# Reading a Helical Binder Against an Acyl-CoA Thioesterase, One Edit at a Time

The target is an acyl-CoA thioesterase from an Anaerolineales bacterium; the chain shown may be one domain of it. The binder is a 90-residue minibinder.

Target sequence: MISRDQFLFFQPLTVQYAELDGQGIVFYGNYLTYYDIAINEYIRATGLDYAAWVAQTGLDFNVVKATVEYKTPLKLGADLAVGVELARSGRSSLTWQLAIFPAEGSEPMAIGEVIWVCADQSSFSSRPVPDEIRDRLQSLSRVINV
Starting binder sequence: DESEEKEKRLERKIKFLEEILEAYEQQYQQLQEQLKRARERRGDGGGGDDDDEEERKIERRLKFVEENYEAAQRKLQEIEEKLKEAEEQQ

This is the structural model for those sequences.
Amino acid sequence: MISRDQFLFFQPLTVQYAELDGQGIVFYGNYLTYYDIAINEYIRATGLDYAAWVAQTGLDFNVVKATVEYKTPLKLGADLAVGVELARSGRSSLTWQLAIFPAEGSEPMAIGEVIWVCADQSSFSSRPVPDEIRDRLQSLSRVINV
Amino acid sequence: DESEEKEKRLERKIKFLEEILEAYEQQYQQLQEQLKRARERRGDGGGGDDDDEEERKIERRLKFVEENYEAAQRKLQEIEEKLKEAEEQQ
């Protein structure tokens, strides 16, 4: 069960008109945009200069899977808290857990996972996640890989 | 040595969390300054619905920075305890 208390990091977002579908709720695909924004802000909060790291190493992460479970529709002007954590990491992979909460309250309005694979930019071959990067990205998450 | 590697990883995580907490403190101070300026604009007789909304947005951001700071601080304490335990087992 996903709870608000498991997250150490929340990204505030407010639903904008351009994000709605013809029925007046957030278009289901825009949840992935919310997740991406929140992951990038999480990474910024850890202090990682992502662009510099990519340029220095020639490594990058590719999204290989994303899931969304829709629980409560998101409406225009809703103030949201998107919780983000690094739930699991493998040799070459990172699994992000996300949940969208109202700004006040503990019941998730959506949950999801996003899976990244570390790869060489030129060859697209998978590569191990460097330990320092893994440790930095885990610093705002309850999961400790020790 | 596995024990030495565990301690090194814990030490790196402590360093990262200390950097994160410092950044949150700086962000908090900047938002407090922004809030003060927004309130001064309201007090100058320029207040309106837009100024009230700006103050509320800044207040929400302050609340989230506070929550994130407190969570990171609790995590730092947890990791410091684990490092102490690992050091005592040597």
């Amino acid at each position: 069960m996903i709870s608000r208390d498991q997250f150490l990091f929340f990204q505030p977002l407010t639903v904008q008109y351009a994000e709605l579908d013809g029925q007046g709720i957030v278009f289901y695909g825009n949840y992935l945009t919310y997740y991406d924004i929140a992951i990038n802000e999480y990474i910024r909060a850890t202090g990682l200069d992502y662009a510099a790291w990519v340029a220095q190493t020639g490594l990058d992460f590719n999204v290989v899977k994303a899931t969304v479970e829709y629980k409560t529709p998101l409406k225009l002007g809703a103030d949201l808290a998107v919780g983000v954590e690094l739930a699991r990491s493998g040799r070459s992979s990172l699994t992000w857990q996300l949940a969208i909460f109202p700004a006040e309250g503990s019941e998730p309005m959506a949950i999801g996972e996003v899976i990244w694979v570390c790869a060489d930019q030129s060859s697209f071959s998978s590569r191990p996640v460097p330990d320092e990067i893994r440790d930095r990205l885990q610093s705002l998450s309850r999961v400790i890989n020790v | 040595d596995e024990s030495e590697e565990k301690e090194k990883r814990l030490e790196r995580k402590i360093k990262f969390l200390e950097e994160i907490l410092e950044a949150y403190e700086q962000q908090y101070q900047q938002l407090q300054e922004q809030l003060k300026r927004a309130r001064e604009r309201r007090g100058d007789g320029g207040g309106g619905d837009d100024d009230d909304e700006e103050e509320r947005k800044i207040e929400r951001r302050l609340k989230f920075v506070e929550e994130n700071y407190e969570a990171a601080q609790r995590k730092l304490q947890e990791i410091e305890e684990k490092l102490k335990e690992a050091e005592e087992q040597q």

Two helices of the binder face the target. In the starting design, helix 1 lies along a stretch of the target that begins in a helix (Asp135, Arg136, Gln138, Ser139) and continues into a loop (Leu140 to Val146). Binder Arg12 pairs with target Asp135, binder Glu19 with target Arg136, and binder Ile20 packs against target Thr46 and Leu140. Helix 2 covers the target's Phe7 and Leu8 in a loop, and Phe9, Phe10, Pro12 and Asp79 in strands. There, binder Phe64 packs against a nonpolar patch, and binder Asn68 packs on target Phe9 while its side chain hydrogen-bonds to the backbone of target Phe10. The site therefore mixes greasy surface, charged side chains and exposed backbone.

The poses and verdicts below are all computed: they record how a structure prediction model sees the interface, and nothing here was measured in a laboratory.

Each step changes the best design so far, called the template. An edit is kept only if the predicted result improves on that template.

## Step 1: F16D

Characterise the effect of F16D on binding to the target.

Binding is predicted to suffer, so the template stays as it was. Phe16 sits on binder helix 1, where its ring packs against target Asp135 and Arg136. With aspartate there, the model no longer places the residue with confidence. A likely reason is that a small, negatively charged side chain cannot replace the broad nonpolar surface of phenylalanine, and it brings a like charge towards target Asp135.

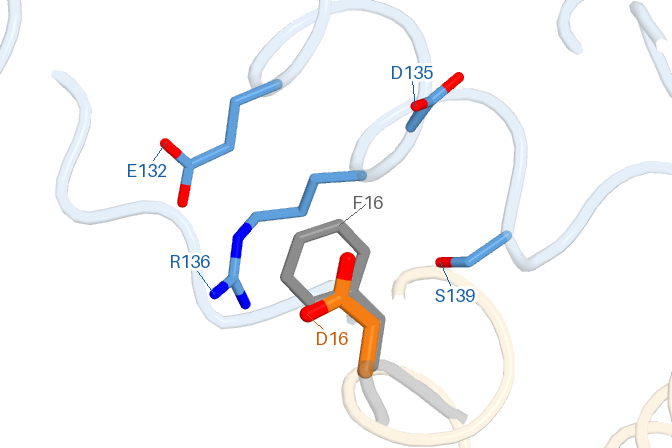
Close-up of F16D laid onto the earlier design's pose, with the old side chain in gray, the new one in orange and target residues Glu132, Asp135, Arg136 and Ser139 in blue. Only one of the repeated predictions is pictured each time, with dashes for its possible hydrogen bonds; the text goes by what most predictions agree on, which may be fewer bonds.

## Step 2: F64V

Is F64V expected to be affinity-enhancing or affinity-reducing?

It is expected to be enhancing, by a large margin, and the edit is carried forward. Phe64, on binder helix 2, packs on target Phe10, Pro12, Ala81 and Ala103. Valine keeps only the contacts with Phe10 and Pro12, and elsewhere binder Arg9 stops packing on target Val146. The contact list gets shorter, so it does not explain the gain. One inference is that a smaller nonpolar side chain suits this patch better than a bulky ring. The template now has Val64.

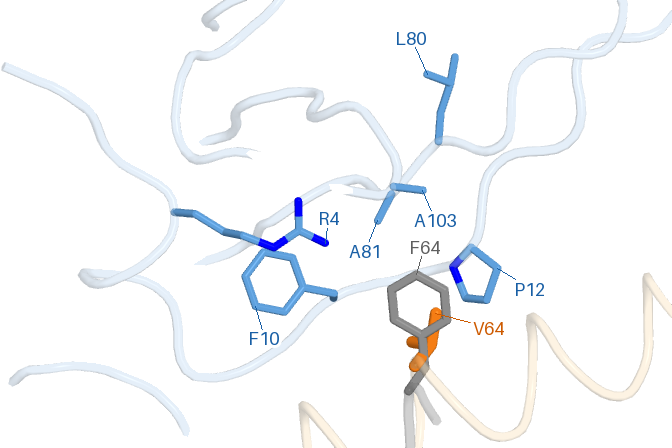
Close-up of F64V with target residues Arg4, Phe10, Pro12, Leu80, Ala81 and Ala103.

## Step 3: K13I + L17F + K75I

What does K13I + L17F + K75I do to the strength of the complex?

It weakens it greatly, according to the prediction, and all three edits are dropped. In the template, binder Lys13 lightly touches target Asp135 and Gln138, binder Leu17 makes slight contact with target Ser139, and binder Lys75, on helix 2, packs on target Leu8. After the edits, none of the three new side chains has a reliable position. Two positive charges are lost and a larger ring is added in the same step, so the damage cannot be assigned to any one of them.

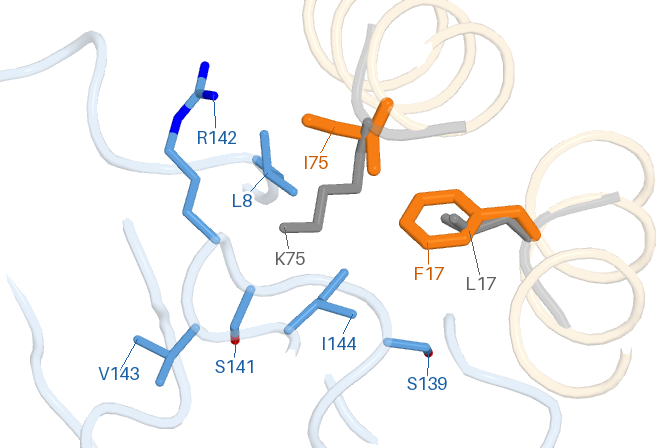
Close-up of K75I and L17F with target residues Leu8, Ser139, Ser141, Arg142, Val143 and Ile144.

## Step 4: L17V

Had the designers chosen L17V, would the binder have held onto the target more firmly?

No, less firmly, by the model's estimate; the template keeps Leu17. This helix 1 residue has only slight contact with target Ser139. Valine packs on that serine more clearly, and binder Lys13 also gains packing on target Asp135. Judged by contacts alone, the variant should look at least as good, so they do not account for the loss. Valine is smaller than leucine, and the lost nonpolar bulk may matter in a way the contacts do not show.

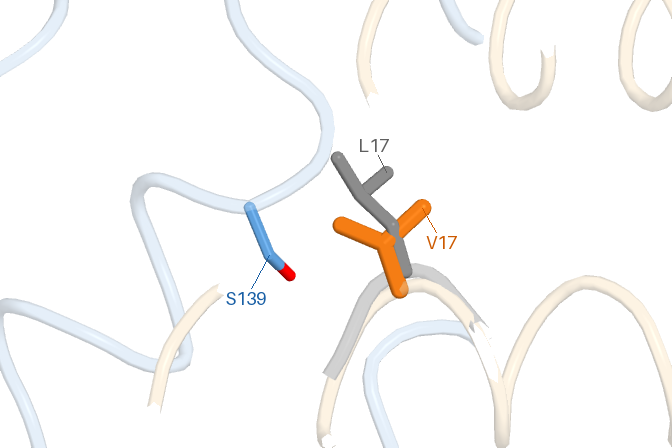
Close-up of L17V with target residue Ser139.

## Step 5: L17R

Does the L17R variant hold on to the target more tightly?

Seemingly not; its predicted grip loosens badly, and Leu17 remains in the template. The position is the same one on helix 1, close to target Ser139. Here the new side chain is long and positively charged, and the model cannot settle on a placement for it. The probable problem is that a charged group replaces a nonpolar one at a spot where no target partner for that charge is seen.

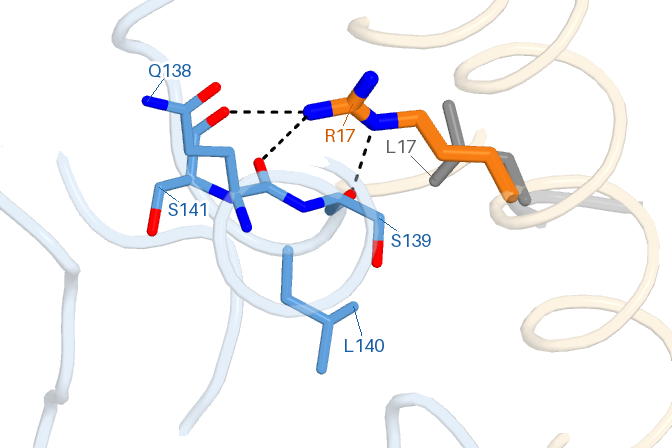
Close-up of L17R with target residues Gln138, Ser139, Leu140 and Ser141.

## Step 6: R9E

Is the R9E variant a weaker or stronger partner for the target?

Weaker, it appears from the prediction, so Arg9 stays. In the template, Arg9 on binder helix 1 forms a salt bridge with target Asp135 and a hydrogen bond to target Gln138. Glutamate reverses the charge and leaves a negative group close to the negative Asp135. Attraction gives way to repulsion, which is a reasonable explanation for the drop.

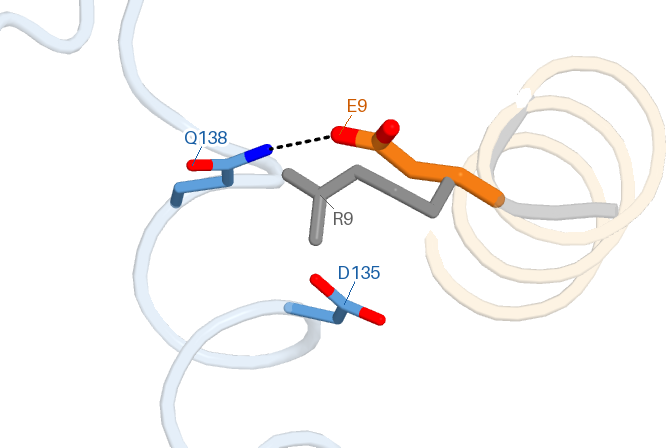
Close-up of R9E with target residues Asp135 and Gln138.

## Step 7: Q90L

Characterise the effect of Q90L on binding to the target.

Binding is predicted to be essentially unaltered, and the edit is not adopted. Gln90 is the last residue of the binder, in a loop, and it has no lasting contact with the target. Leucine has none either. Binder Arg9 does gain packing on target Val146, but the overall verdict barely moves. A residue that does not touch the target probably has little direct say in binding.

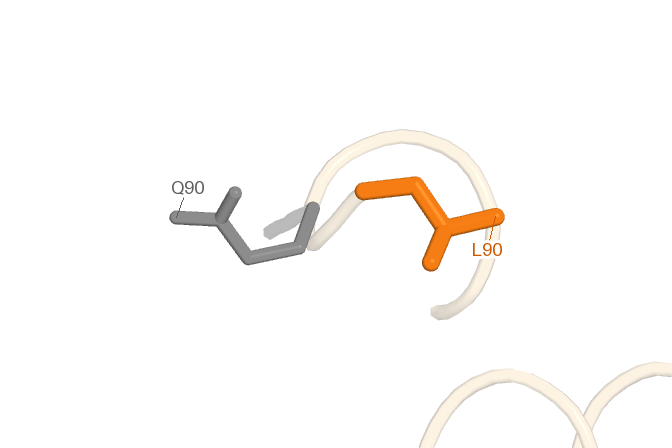
Close-up of Q90L, with no target residue close enough to be drawn.

## Step 8: I20V

Is I20V expected to be affinity-enhancing or affinity-reducing?

It is expected to be reducing, and the template keeps Ile20. This residue of binder helix 1 packs on target Thr46 and Leu140, and valine packs on the same pair. Binder Lys13 even gains a side-chain hydrogen bond to the backbone of target Asn145. The listed contacts therefore do not explain the loss. Valine is slightly smaller than isoleucine, so a thinner nonpolar contact is a possible cause, though not one the contacts demonstrate.

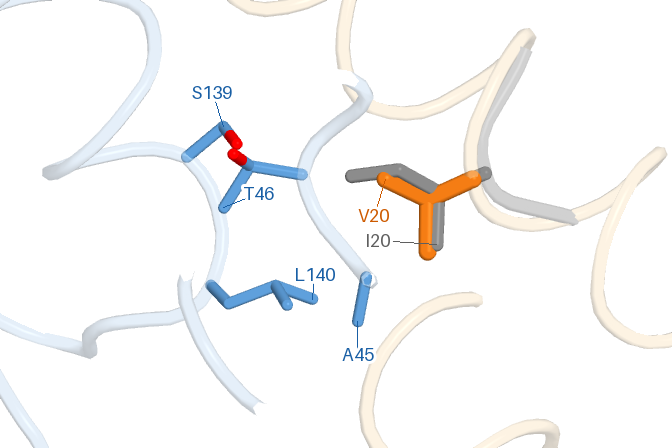
Close-up of I20V with target residues Ala45, Thr46, Ser139 and Leu140.

## Step 9: A72I

What does A72I do to the strength of the complex?

It weakens it, in the model's view, and Ala72 stays in place. On binder helix 2, Ala72 only grazes target Leu140, whereas isoleucine packs on it properly. A greasy side chain meeting a greasy partner sounds helpful, yet the prediction goes the other way. Perhaps there is too little room for the extra bulk. The wider lesson is that an added contact does not guarantee a better complex.

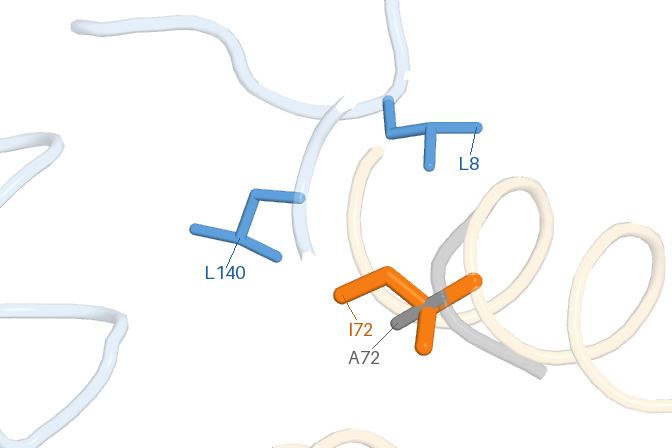
Close-up of A72I with target residues Leu8 and Leu140.

## Step 10: Y24M

Had the designers chosen Y24M, would the binder have held onto the target more firmly?

No, less firmly, the prediction says, and Tyr24 is retained. From binder helix 1, Tyr24 makes light contact with target Phe9, Ala45 and Leu140. Methionine keeps no steady contact with the target at all. Although the tyrosine's contacts are slight, its large aromatic side chain reaches three target residues, and losing that reach plausibly costs something.

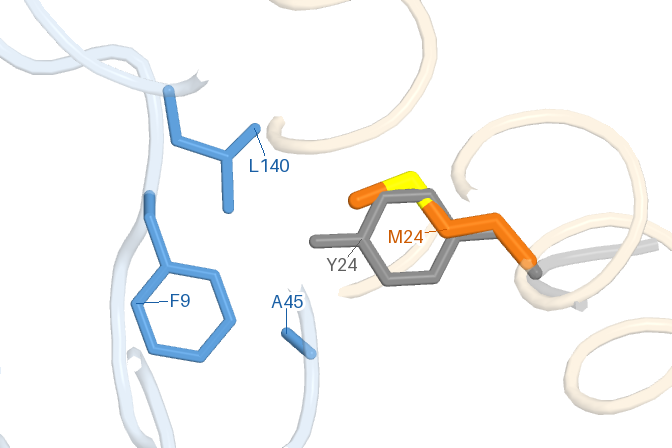
Close-up of Y24M with target residues Phe9, Ala45 and Leu140.

## Step 11: L17I + I20M + N68D

Does the L17I + I20M + N68D variant hold on to the target more tightly?

Seemingly not; its predicted grip loosens severely, and none of the edits is kept. In the template, binder Leu17 lies near target Ser139, binder Ile20 packs on target Thr46 and Leu140, and binder Asn68 packs on target Phe9 while its side chain hydrogen-bonds to the backbone of target Phe10. All three replacements lack a dependable placement. L17I and I20M exchange one nonpolar side chain for another, while N68D introduces a negative charge. Because they arrive together, the share of each is unknown.

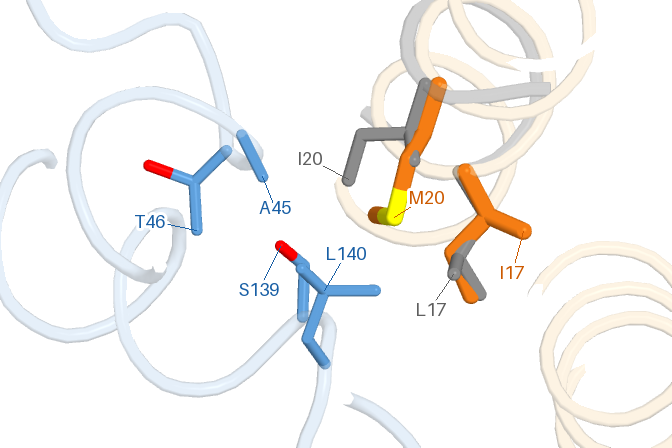
Close-up of I20M and L17I laid onto the earlier design's pose, with target residues Ala45, Thr46, Ser139 and Leu140.

## Step 12: R9K + F16W + I20V

Is the R9K + F16W + I20V variant a weaker or stronger partner for the target?

Much weaker, it appears from the prediction, and the template is unchanged. Binder Arg9 holds target Asp135 and Gln138, binder Phe16 packs on target Asp135 and Arg136, and binder Ile20 packs on target Thr46 and Leu140. These are conservative swaps: positive for positive, aromatic for aromatic, nonpolar for nonpolar. Even so, the model loses confidence in where all three sit. I20V alone was already unfavourable in step 8, but less severely, so the rest of the loss comes from the other two edits or from the combination.

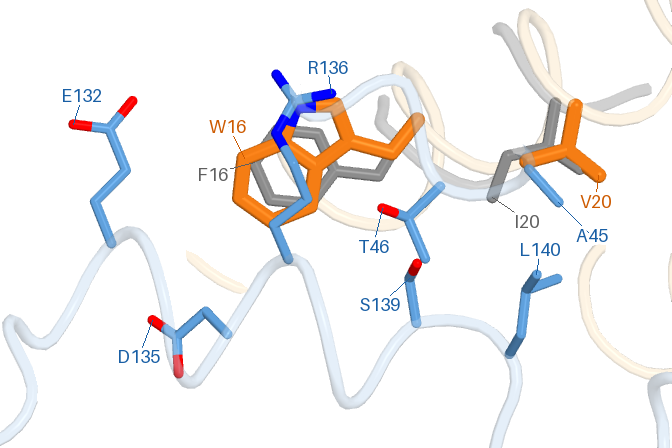
Close-up of F16W and I20V with target residues Ala45, Thr46, Glu132, Asp135, Arg136, Ser139 and Leu140.

## Step 13: A71N

Characterise the effect of A71N on binding to the target.

Binding is predicted to improve, and the edit is carried forward. Ala71, on binder helix 2, packs on target Leu8. Asparagine keeps that packing, and its side chain adds hydrogen bonds to the backbone of target Phe7 and Leu8. Alanine's side chain cannot form hydrogen bonds, so this new polar contact is the likely source of the gain. The template now has both Val64 and Asn71.

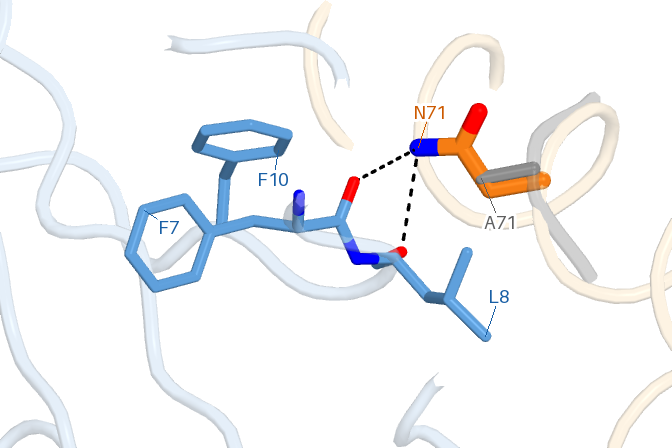
Close-up of A71N with target residues Phe7, Leu8 and Phe10.

## Step 14: K75R

Is K75R expected to be affinity-enhancing or affinity-reducing?

It is expected to be neither, and the template keeps Lys75. This helix 2 residue packs on target Leu8 and Ile144, and its side chain hydrogen-bonds to the backbone of target Ser141. Arginine retains Leu8 and the bond to Ser141, but packs on target Arg142 instead of Ile144. Both side chains are long and positively charged, which probably explains why they perform alike.

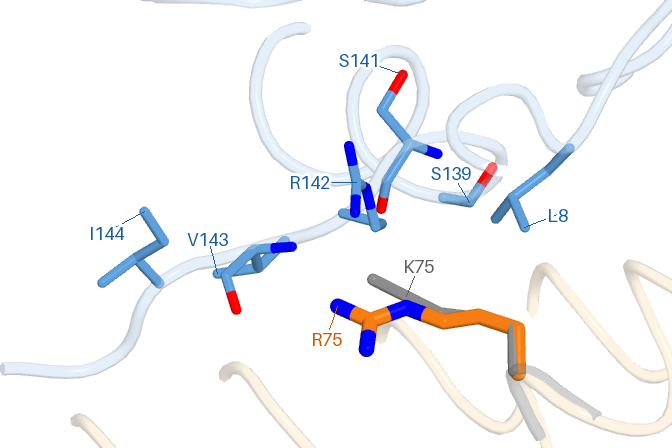
Close-up of K75R with target residues Leu8, Ser139, Ser141, Arg142, Val143 and Ile144.

## Step 15: N71S

What does N71S do to the strength of the complex?

It weakens it, by prediction, so Asn71 stays. Serine still packs on target Leu8, but the hydrogen bonds to the backbone of target Phe7 and Leu8 disappear. Binder Lys6 and Leu10 both gain packing on target Val146, without rescuing the result. Serine is polar too, but shorter than asparagine, and it may simply not reach.

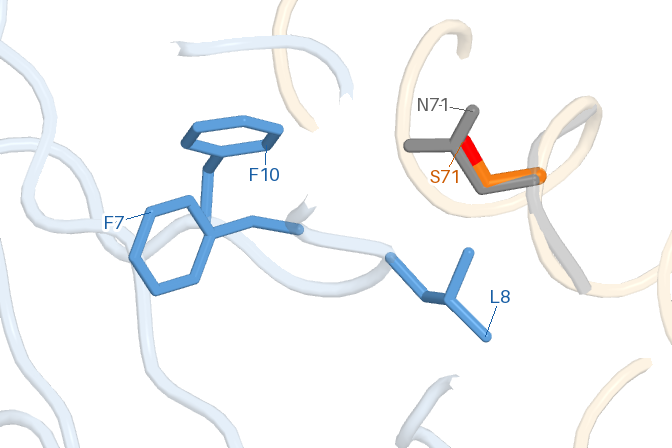
Close-up of N71S with target residues Phe7, Leu8 and Phe10.

## Step 16: N68V

Had the designers chosen N68V, would the binder have held onto the target more firmly?

No, less firmly, on the model's reading, and Asn68 is kept. Valine still packs on target Phe9, but the side-chain hydrogen bond to the backbone of target Phe10 is gone. Contacts appear elsewhere: binder Lys6 and Leu10 pack on target Val146, and binder Lys13 hydrogen-bonds to the backbone of target Asn145. They do not make up the difference. The natural inference is that valine's nonpolar side chain cannot supply the hydrogen bond that asparagine does.

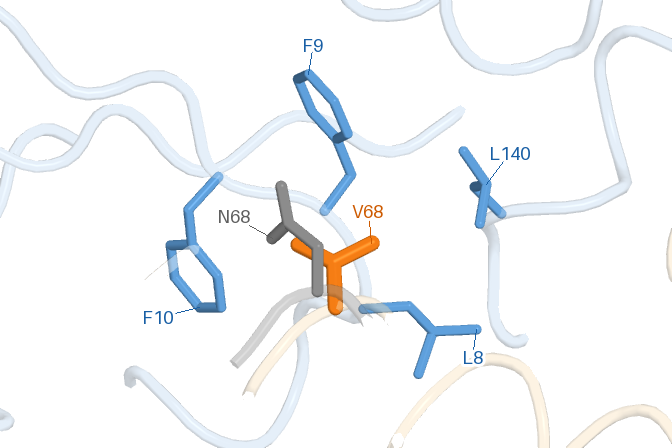
Close-up of N68V with target residues Leu8, Phe9, Phe10 and Leu140.

## Step 17: L17E + I20F + N68E

Does the L17E + I20F + N68E variant hold on to the target more tightly?

Seemingly not; its predicted grip loosens drastically, and the template stands. Before the edits, binder Leu17 packs on target Ser139, binder Ile20 on target Thr46 and Leu140, and binder Asn68 on target Phe9, with its bond to the backbone of Phe10. Afterwards, no new side chain is placed with confidence. Two of the edits add negative charge and the third adds a bulky ring. Any of them might do harm, and this step cannot separate them.

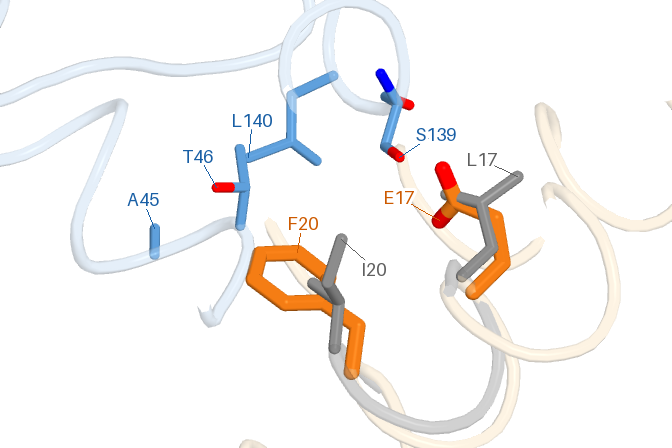
Close-up of I20F and L17E laid onto the earlier design's pose, with target residues Ala45, Thr46, Ser139 and Leu140.

## Step 18: R12K + K57E + R60N

Is the R12K + K57E + R60N variant a weaker or stronger partner for the target?

Stronger, it appears from the prediction, and all three edits enter the template. On binder helix 1, Lys12 keeps the salt bridge that Arg12 made with target Asp135 and also packs on it. On helix 2, residue 57 has no steady target contact before or after, and Asn60 packs on target Asp79 as Arg60 did. Elsewhere, binder Phe16 gains packing on target Ser139 and binder Arg61 on target Pro12, while binder Lys13 loses a hydrogen bond to target Gln138. The improvement belongs to the set, since no edit was tested alone.

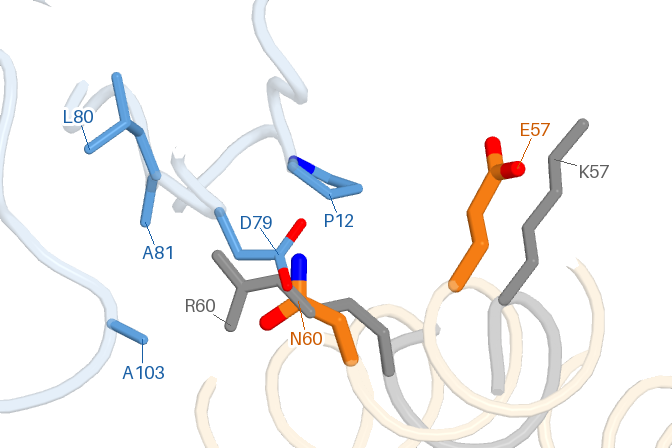
Close-up of R60N and K57E with target residues Pro12, Asp79, Leu80, Ala81 and Ala103.

## Step 19: E19Y

Characterise the effect of E19Y on binding to the target.

Binding is predicted to suffer, and Glu19 remains. In the template, this helix 1 residue forms a salt bridge with target Arg136. Tyrosine packs on target Gly47 instead, and binder Lys13 no longer packs on target Ile144. An uncharged ring cannot replace the charge pairing with Arg136, which is the likely reason for the loss.

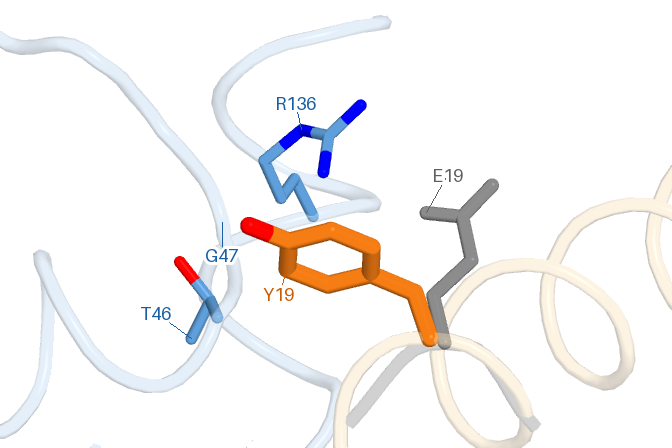
Close-up of E19Y with target residues Thr46, Gly47 and Arg136.

## The design that stands

The best design is the template from step 18. It differs from the starting binder by F64V, A71N, R12K, K57E and R60N, and it is predicted to bind far better than the start, with a confidently modelled interface.

Final binder sequence: DESEEKEKRLEKKIKFLEEILEAYEQQYQQLQEQLKRARERRGDGGGGDDDDEEEREIENRLKVVEENYENAQRKLQEIEEKLKEAEEQQ

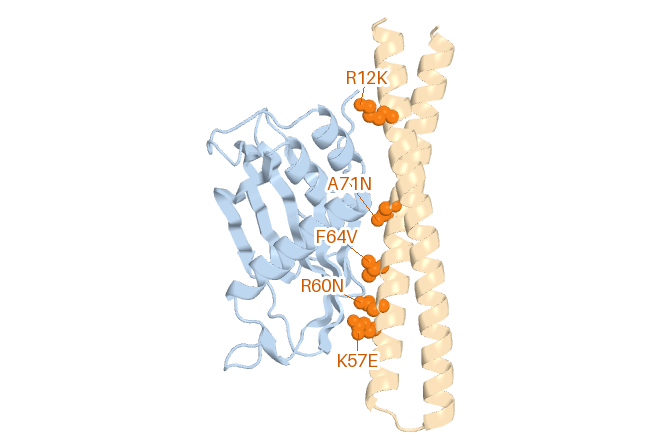
The whole final complex, with the target in pale blue, the binder in pale orange and the side chains that differ from the start as orange spheres.

## What this target wants from a binder

On helix 1, the predictions favor charges that complement the target. Position 12 works with a positive side chain facing target Asp135, and position 9 should not be negative there. Position 19 does best as glutamate, opposite target Arg136. Between these charges, nonpolar side chains matter. Leucine at 17 and isoleucine at 20 outdo the valine tried alone at each, and arginine at 17 is much worse. Phenylalanine at 16 beats aspartate, and tyrosine at 24 beats methionine. Other replacements at 9, 16, 17 and 20 also fail, but only in combinations, so their individual costs remain uncertain.

On helix 2, the predictions favor side chains that reach exposed backbone. Asparagine at 71 bonds to the backbone of target Phe7 and Leu8 and outperforms both alanine and serine. Asparagine at 68 does the same for target Phe10 and outperforms valine. Position 75 accepts lysine or arginine equally well. Position 64 wants a modest nonpolar side chain, with valine far ahead of phenylalanine against target Phe10 and Pro12, and position 72 is better small.

What to avoid, then, is reversed charge beside Asp135, charge at position 17, and extra bulk at 64 or 72. Contact counting also needs caution: several edits kept or gained contacts and were still predicted to bind less well.